# Varying a minibinder against a Callevirus transglycosylase

The surface this binder covers is mostly helical. It combines a hydrophobic stretch of leucines, valines and isoleucine with charged side chains and a short, exposed loop. It belongs to our target, a transglycosylase SLT domain-containing protein from Callevirus, and the sequence here may represent just one domain.

Target sequence: MRLFILLSVVLFSVESHAADLDKIIEALKYIESNNNPDAIGDNGRSFGILQIQKACVKDVNRRFGTSYRHKDMFNVECAEEVFKLYATIGIERYLKKYGKSPTAEVIVRNHNGGVYQGYKIEATKGYYRKYKKVREKLDSRIN

The starting minibinder, 83 residues long: SAEEEDAGLSEEEKRQRRLNGSAALAFIVAGPSAEGESDEERLAKVKKKIRGAKGFPPEKVEELSKNSLEELKEKALRFFTPQ

All structures and effects on binding described here are computed predictions, with no laboratory measurement behind them. Each design makes one or more replacements in the working design, meaning the best binder so far, and is compared with it. Replacements are always in the binder, and target residues are labelled as such.

## I28->V

Q: Would I28->V hurt the binder's grip on the target?

A: Yes, it is predicted to weaken binding. I28, in the binder's second helix, rests against target V14, A18 and T88. Valine is one carbon smaller and may fill that largely hydrophobic space less well, although this design yields no reliable bound structure to check. The starting binder remains the working design.

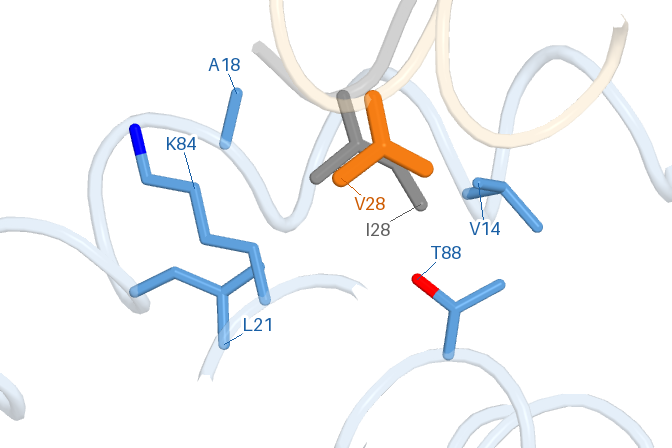
I28->V near target V14, A18, L21 and T88, with the old side chain gray, the new one orange and target residues blue. These views use one predicted model apiece and draw its polar contacts as dashes; some don't hold up in repeat predictions, and the text doesn't count them.

## L25->F, I28->L and F56->L

Q: Do L25->F, I28->L and F56->L give better affinity than the working design has?

A: Yes, predicted affinity is far better. In helix 2, L25 touches target L85, while the larger F25 also reaches target K84. L28 keeps target V14 and T88 and trades target A18 for H17, L21 and I91. Loop position 56 meets target T66 with either side chain.

Fuller hydrophobic packing along helix 2 is a plausible explanation, but contacts also shift elsewhere, and no single replacement can take the credit. All three enter the working design.

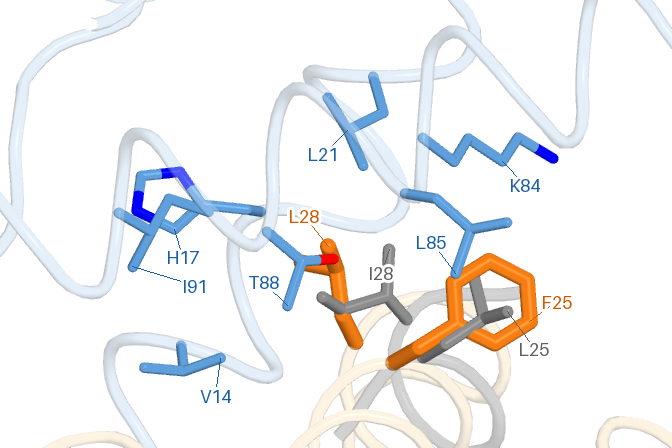
I28->L and L25->F among target V14, H17, L21, K84, L85, T88 and I91.

## F27->H and K54->Y

Q: Does the design with F27->H and K54->Y gain or lose affinity?

A: It loses a great deal of predicted affinity. F27 in helix 2 lies against target L11 and E15. Loop residue K54 forms a salt bridge with target E77 and a backbone hydrogen bond to target E81. Histidine is more polar than phenylalanine, and tyrosine lacks the charge that suits those glutamates. Either could matter, but the new binder cannot be placed with confidence. Neither replacement is kept.

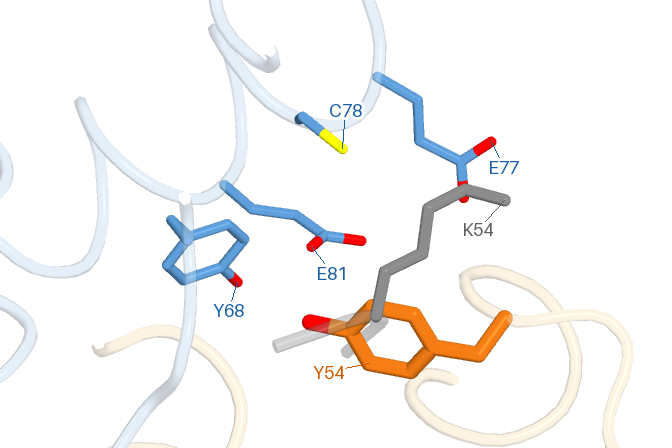
K54->Y, overlaid on the working design's pose, beside target Y68, E77, C78 and E81.

## G31->L and P32->L

Q: Is the effect of G31->L with P32->L enhancing, neutral or detrimental?

A: Strongly detrimental to predicted affinity. In the loop after helix 2, G31 only grazes target E15 and A18, and P32 leans on target E15. Glycine and proline often set the shape of a turn, so the leucines may distort this one, though there is no dependable model of their contacts. The working design stays as it is.

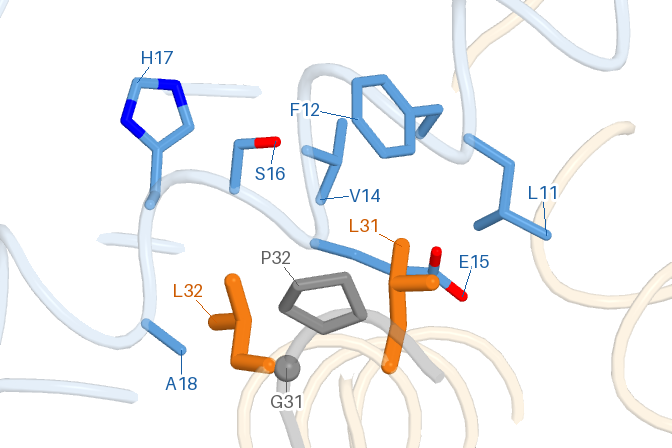
G31->L and P32->L, overlaid on the working design's pose, near target F12, E15 and A18.

## G21->K, P32->L and A76->L

Q: Would the design with G21->K, P32->L and A76->L bind less well than the working design?

A: Yes, it is expected to bind far less well. G21 in helix 2 sits just within reach of target F64 and T88, as A76 in helix 5 does of target L11. Longer side chains may crowd these spots, and the proline against target E15 is again removed. The bound arrangement is too uncertain to separate these possibilities, and all three replacements are dropped.

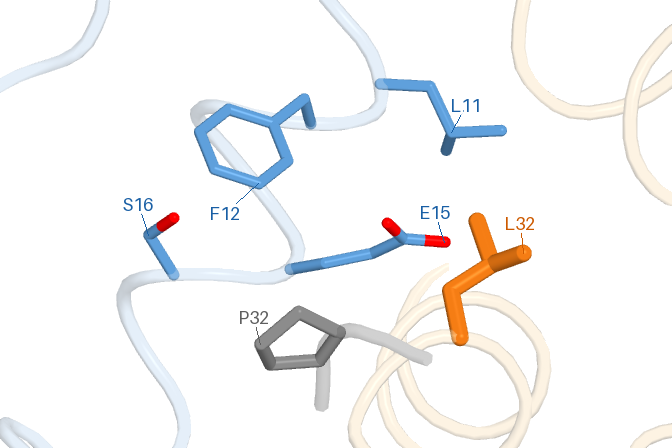
P32->L, overlaid on the working design's pose, with target L11, F12, E15 and S16.

## E5->D, F25->S and L28->F

Q: Would E5->D, F25->S and L28->F loosen the binder's hold?

A: Yes, modelled binding is much weaker. In helix 1, D5 preserves the salt bridges that E5 makes with target R63 and R93. Helix 2 changes more: small, polar S25 gives up target K84 and L85 for T88, while F28 exchanges target T88 for A87. Binder F79 also loses its backbone hydrogen bond to target K96. Disturbed packing along helix 2 seems the likeliest cause. Nothing is carried forward.

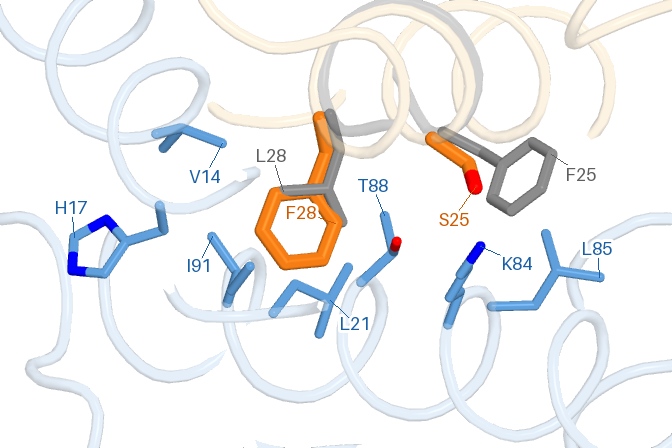
L28->F and F25->S among target V14, H17, L21, K84, L85, T88 and I91.

## R18->V, G55->S and L56->Q

Q: Do R18->V, G55->S and L56->Q improve on the working design's affinity?

A: No, computed affinity is far poorer. R18 in helix 2 stretches along target R63, F64 and G65 and hydrogen bonds to the backbone of target R62. The backbone of G55 bonds to target S67 and Y68, and L56 touches target T66.

No trustworthy complex emerges for this design. Valine lacks arginine's reach and side-chain hydrogen bonding, and glutamine makes a hydrophobic position polar, so the fit around the target's loop may suffer in several places. The set is discarded.

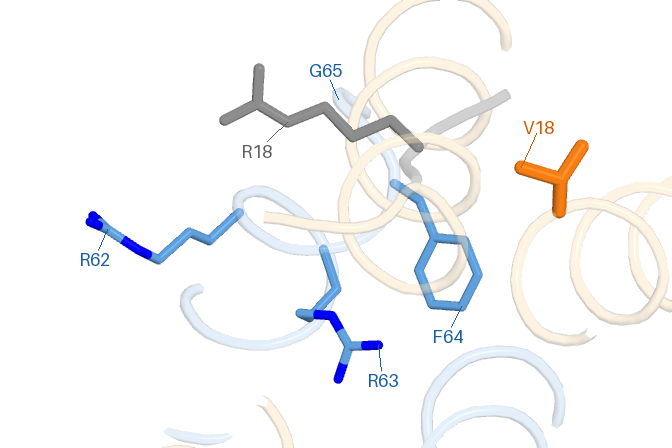
R18->V, overlaid on the working design's pose, alongside target R62, R63, F64 and G65.

## R17->K, G55->L and F80->Y

Q: With R17->K, G55->L and F80->Y, is affinity gained or lost?

A: It is lost, according to the prediction. In helix 2, K17 lacks the salt bridge from R17 to target E92 yet stays near the like-charged target R63. L55 rests on target Y68 without glycine's backbone hydrogen bonds to that loop. In helix 5, Y80 keeps most of phenylalanine's neighbours but swaps target T88 for V10. The missing polar contacts could account for the decline, as could a hydroxyl in a hydrophobic patch. The working design is unchanged.

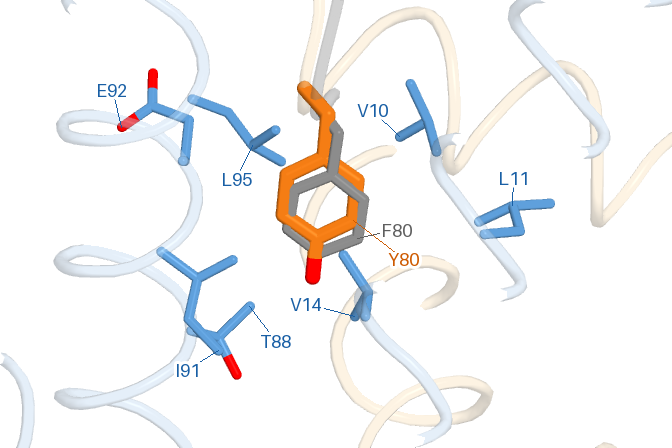
F80->Y surrounded by target V10, V14, T88, I91, E92 and L95.

## S1->I

Q: How should S1->I be classed: enhancing, neutral or detrimental?

A: Neutral, with about the same predicted affinity. At the binder's N-terminus, serine brushes target Y116, whereas isoleucine settles against it. Meanwhile binder A2 loses contact with target D59 and Y116, and binder E3 with target R62. These changes may cancel, or this tip may simply contribute little. S1 stays.

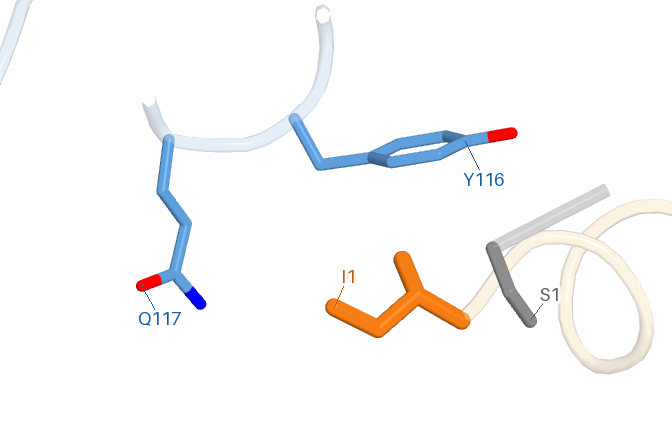
S1->I next to target Y116 and Q117.

## A53->I

Q: Would the A53->I design bind less well than the working design?

A: No, it is predicted to bind better. Loop residue A53 hardly meets target E81, while I53 makes a backbone hydrogen bond to it. Isoleucine's side chain cannot form that bond itself, so its branched shape may help position the loop. The same binder A2 and E3 contacts disappear as with S1->I, suggesting they are dispensable. A53->I joins the working design.

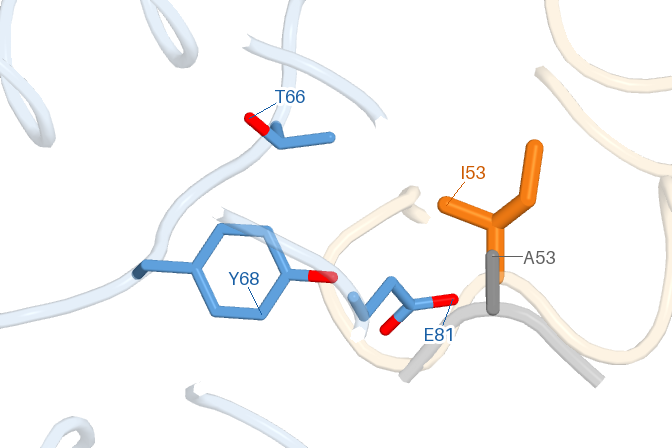
A53->I near target T66, Y68 and E81.

## G21->F and P57->H

Q: Would G21->F and P57->H weaken the binder's grip?

A: Yes, predicted binding falls sharply. Where glycine makes only glancing contact, F21 presses on target R63 and F64. Binder F79 loses both of those partners, and binder R17 no longer lies against target R63, so the new ring may be displacing useful packing. In the loop, P57 skims target G65 and H57 finds no consistent partner. Neither replacement is retained.

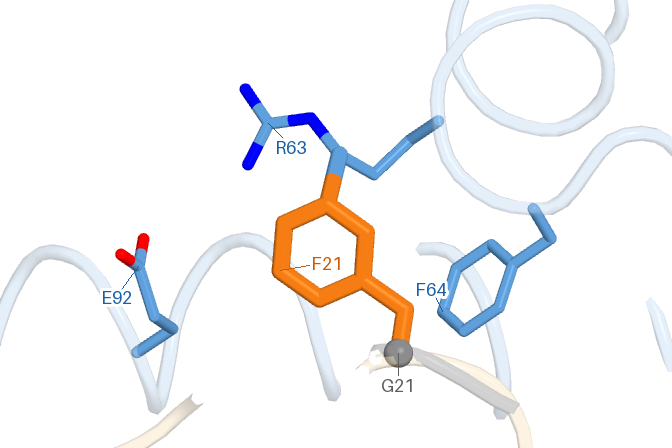
G21->F beside target R63, F64 and E92.

## A2->S and E5->D

Q: Do A2->S and E5->D raise affinity above that of the working design?

A: No, modelled affinity is about equal. In helix 1, A2 scarcely reaches target Y116, while S2 hydrogen bonds to target D59, R62 and Y116. D5 maintains the salt bridges to target R63 and R93. The added bonds bring no evident benefit, perhaps because they replace similar bonds to water. The working design keeps A2 and E5.

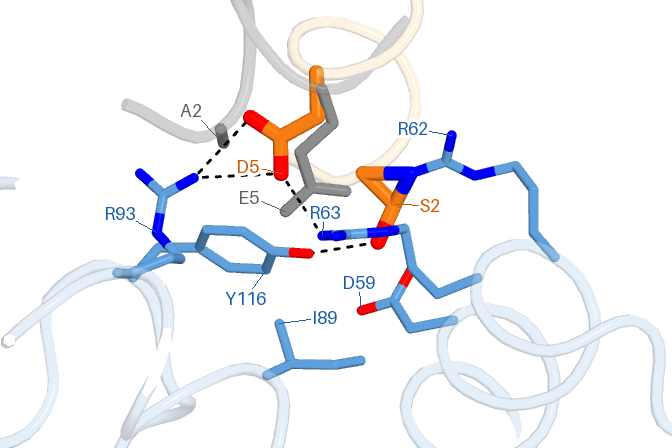
E5->D and A2->S with target D59, R62, R63, R93 and Y116.

## S1->D

Q: Does the S1->D design gain or lose affinity?

A: Neither, as predicted affinity is essentially unchanged. S1 has no stable target contact in the working design, and D1 lies against target Y116. Hydrophobic and acidic side chains have now both reached that tyrosine to little effect, which suggests a tolerant position. The replacement is not adopted.

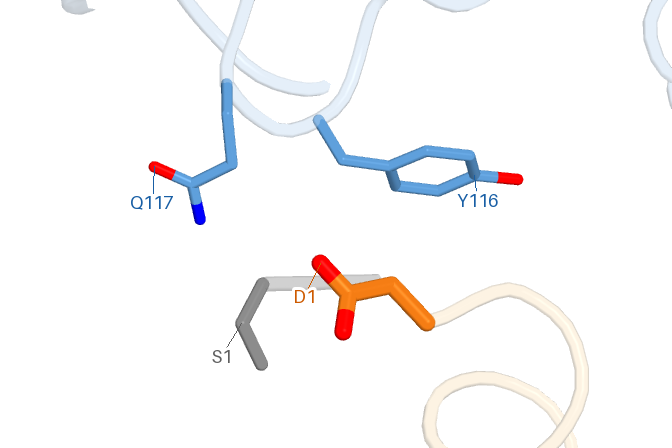
S1->D near target Y116 and Q117, with the earlier binder overlaid on the new pose.

## G52->N

Q: Is G52->N enhancing, neutral or detrimental to affinity?

A: Neutral in the prediction. At this position in helix 3, glycine and asparagine both make only marginal contact with target E81, so the added amide appears to have little to do. G52 remains.

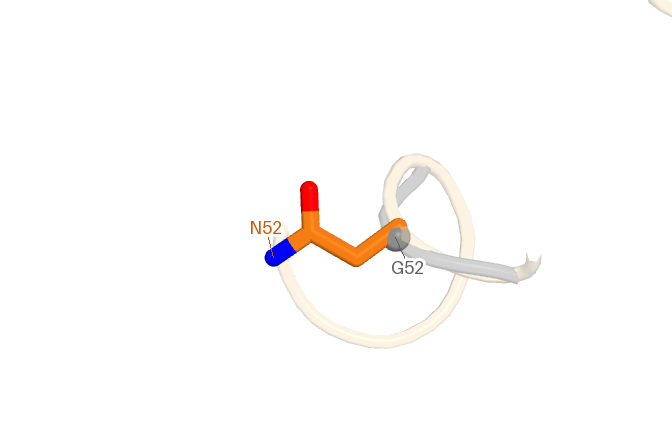
G52->N, with no target residue close enough to be drawn.

## S22->V and G55->K

Q: Would S22->V and G55->K make the design bind less well?

A: No, it is expected to bind better. In helix 2, valine turns serine's faint touch on target F64 into hydrophobic packing. K55 lays its long side chain along target S67 and Y68. It gives up glycine's hydrogen bond to target Y68 but, unlike the earlier L55, preserves the backbone pairing with target S67. Either replacement or both could supply the gain, and both enter the working design.

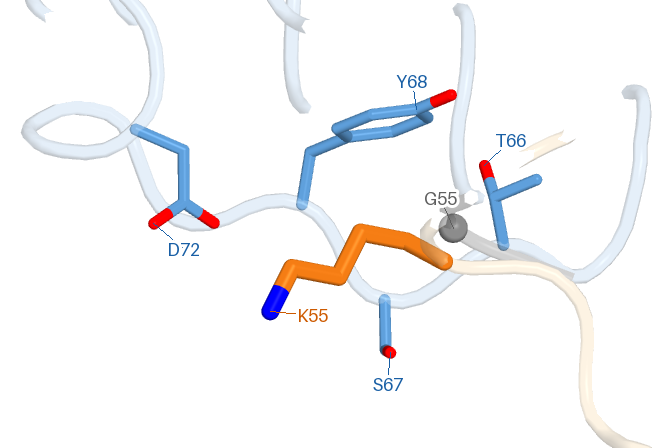
G55->K alongside target T66, S67, Y68 and D72.

## P32->Y, K54->I and F80->I

Q: Would P32->Y, K54->I and F80->I hurt the binder's hold on the target?

A: Yes, computed binding is far weaker. Y32 adds target F12 to proline's contact with target E15. I54 still touches target E77, C78 and E81, but without lysine's salt bridge or backbone hydrogen bond. The smaller I80 picks up target V10 while losing target T88, I91 and E92. Lost charge pairing, thinner packing and an altered loop could all contribute. None is carried forward.

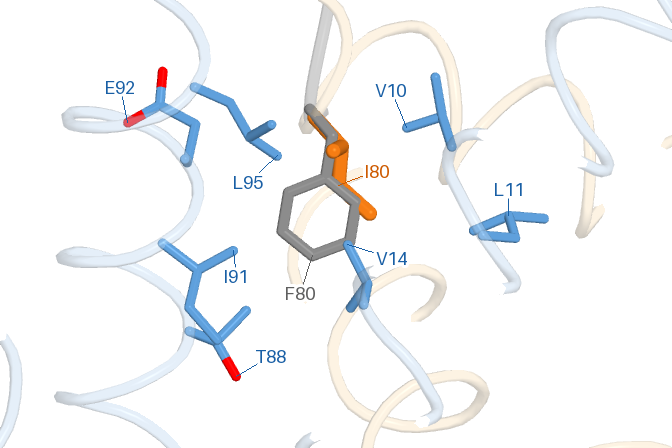
F80->I among target V10, V14, T88, I91, E92 and L95.

## The best design overall

The best design carries S22->V, L25->F, I28->L, A53->I, G55->K and F56->L. Its interface is modelled with confidence, and it is predicted to bind far better than the starting binder.

Its sequence: SAEEEDAGLSEEEKRQRRLNGVAAFAFLVAGPSAEGESDEERLAKVKKKIRGIKKLPPEKVEELSKNSLEELKEKALRFFTPQ

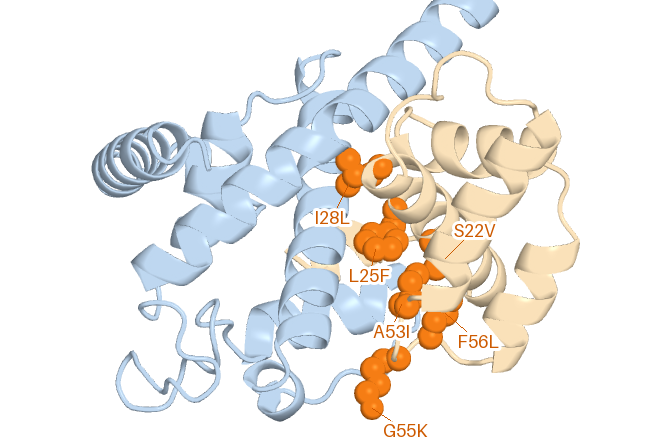
The whole final complex, with the target pale blue, the binder pale orange and side chains that differ from the start as orange spheres.

## What this target wants from a binder

The predictions favor broad hydrophobic coverage of the target's helices. Binder F25 covers target K84 and L85, F27 covers target L11, and V22 and F79 meet target F64. Binder L28 and F80 both reach target V14, T88 and I91. Size seems to matter at position 28, where trimming isoleucine to valine is enough to lower predicted affinity.

In the binder loop after helix 3, they favor isoleucine at 53, lysine at 54 facing target E77, and a residue at 55 that preserves backbone pairing with target S67. Elsewhere, the best design keeps the long R18 along target R63 and F64, and an acid at binder position 5 facing target R63 and R93, where glutamate or aspartate appears to serve. The replacements tried at binder positions 1, 2 and 52 make little difference.

The predictions discourage bulky residues at binder position 21, replacing P32, removing the charge at 54, and giving up phenylalanine at 25, 27 or 80. Each of these warnings comes from designs with several replacements, so it is firmer for the combination than for any one position.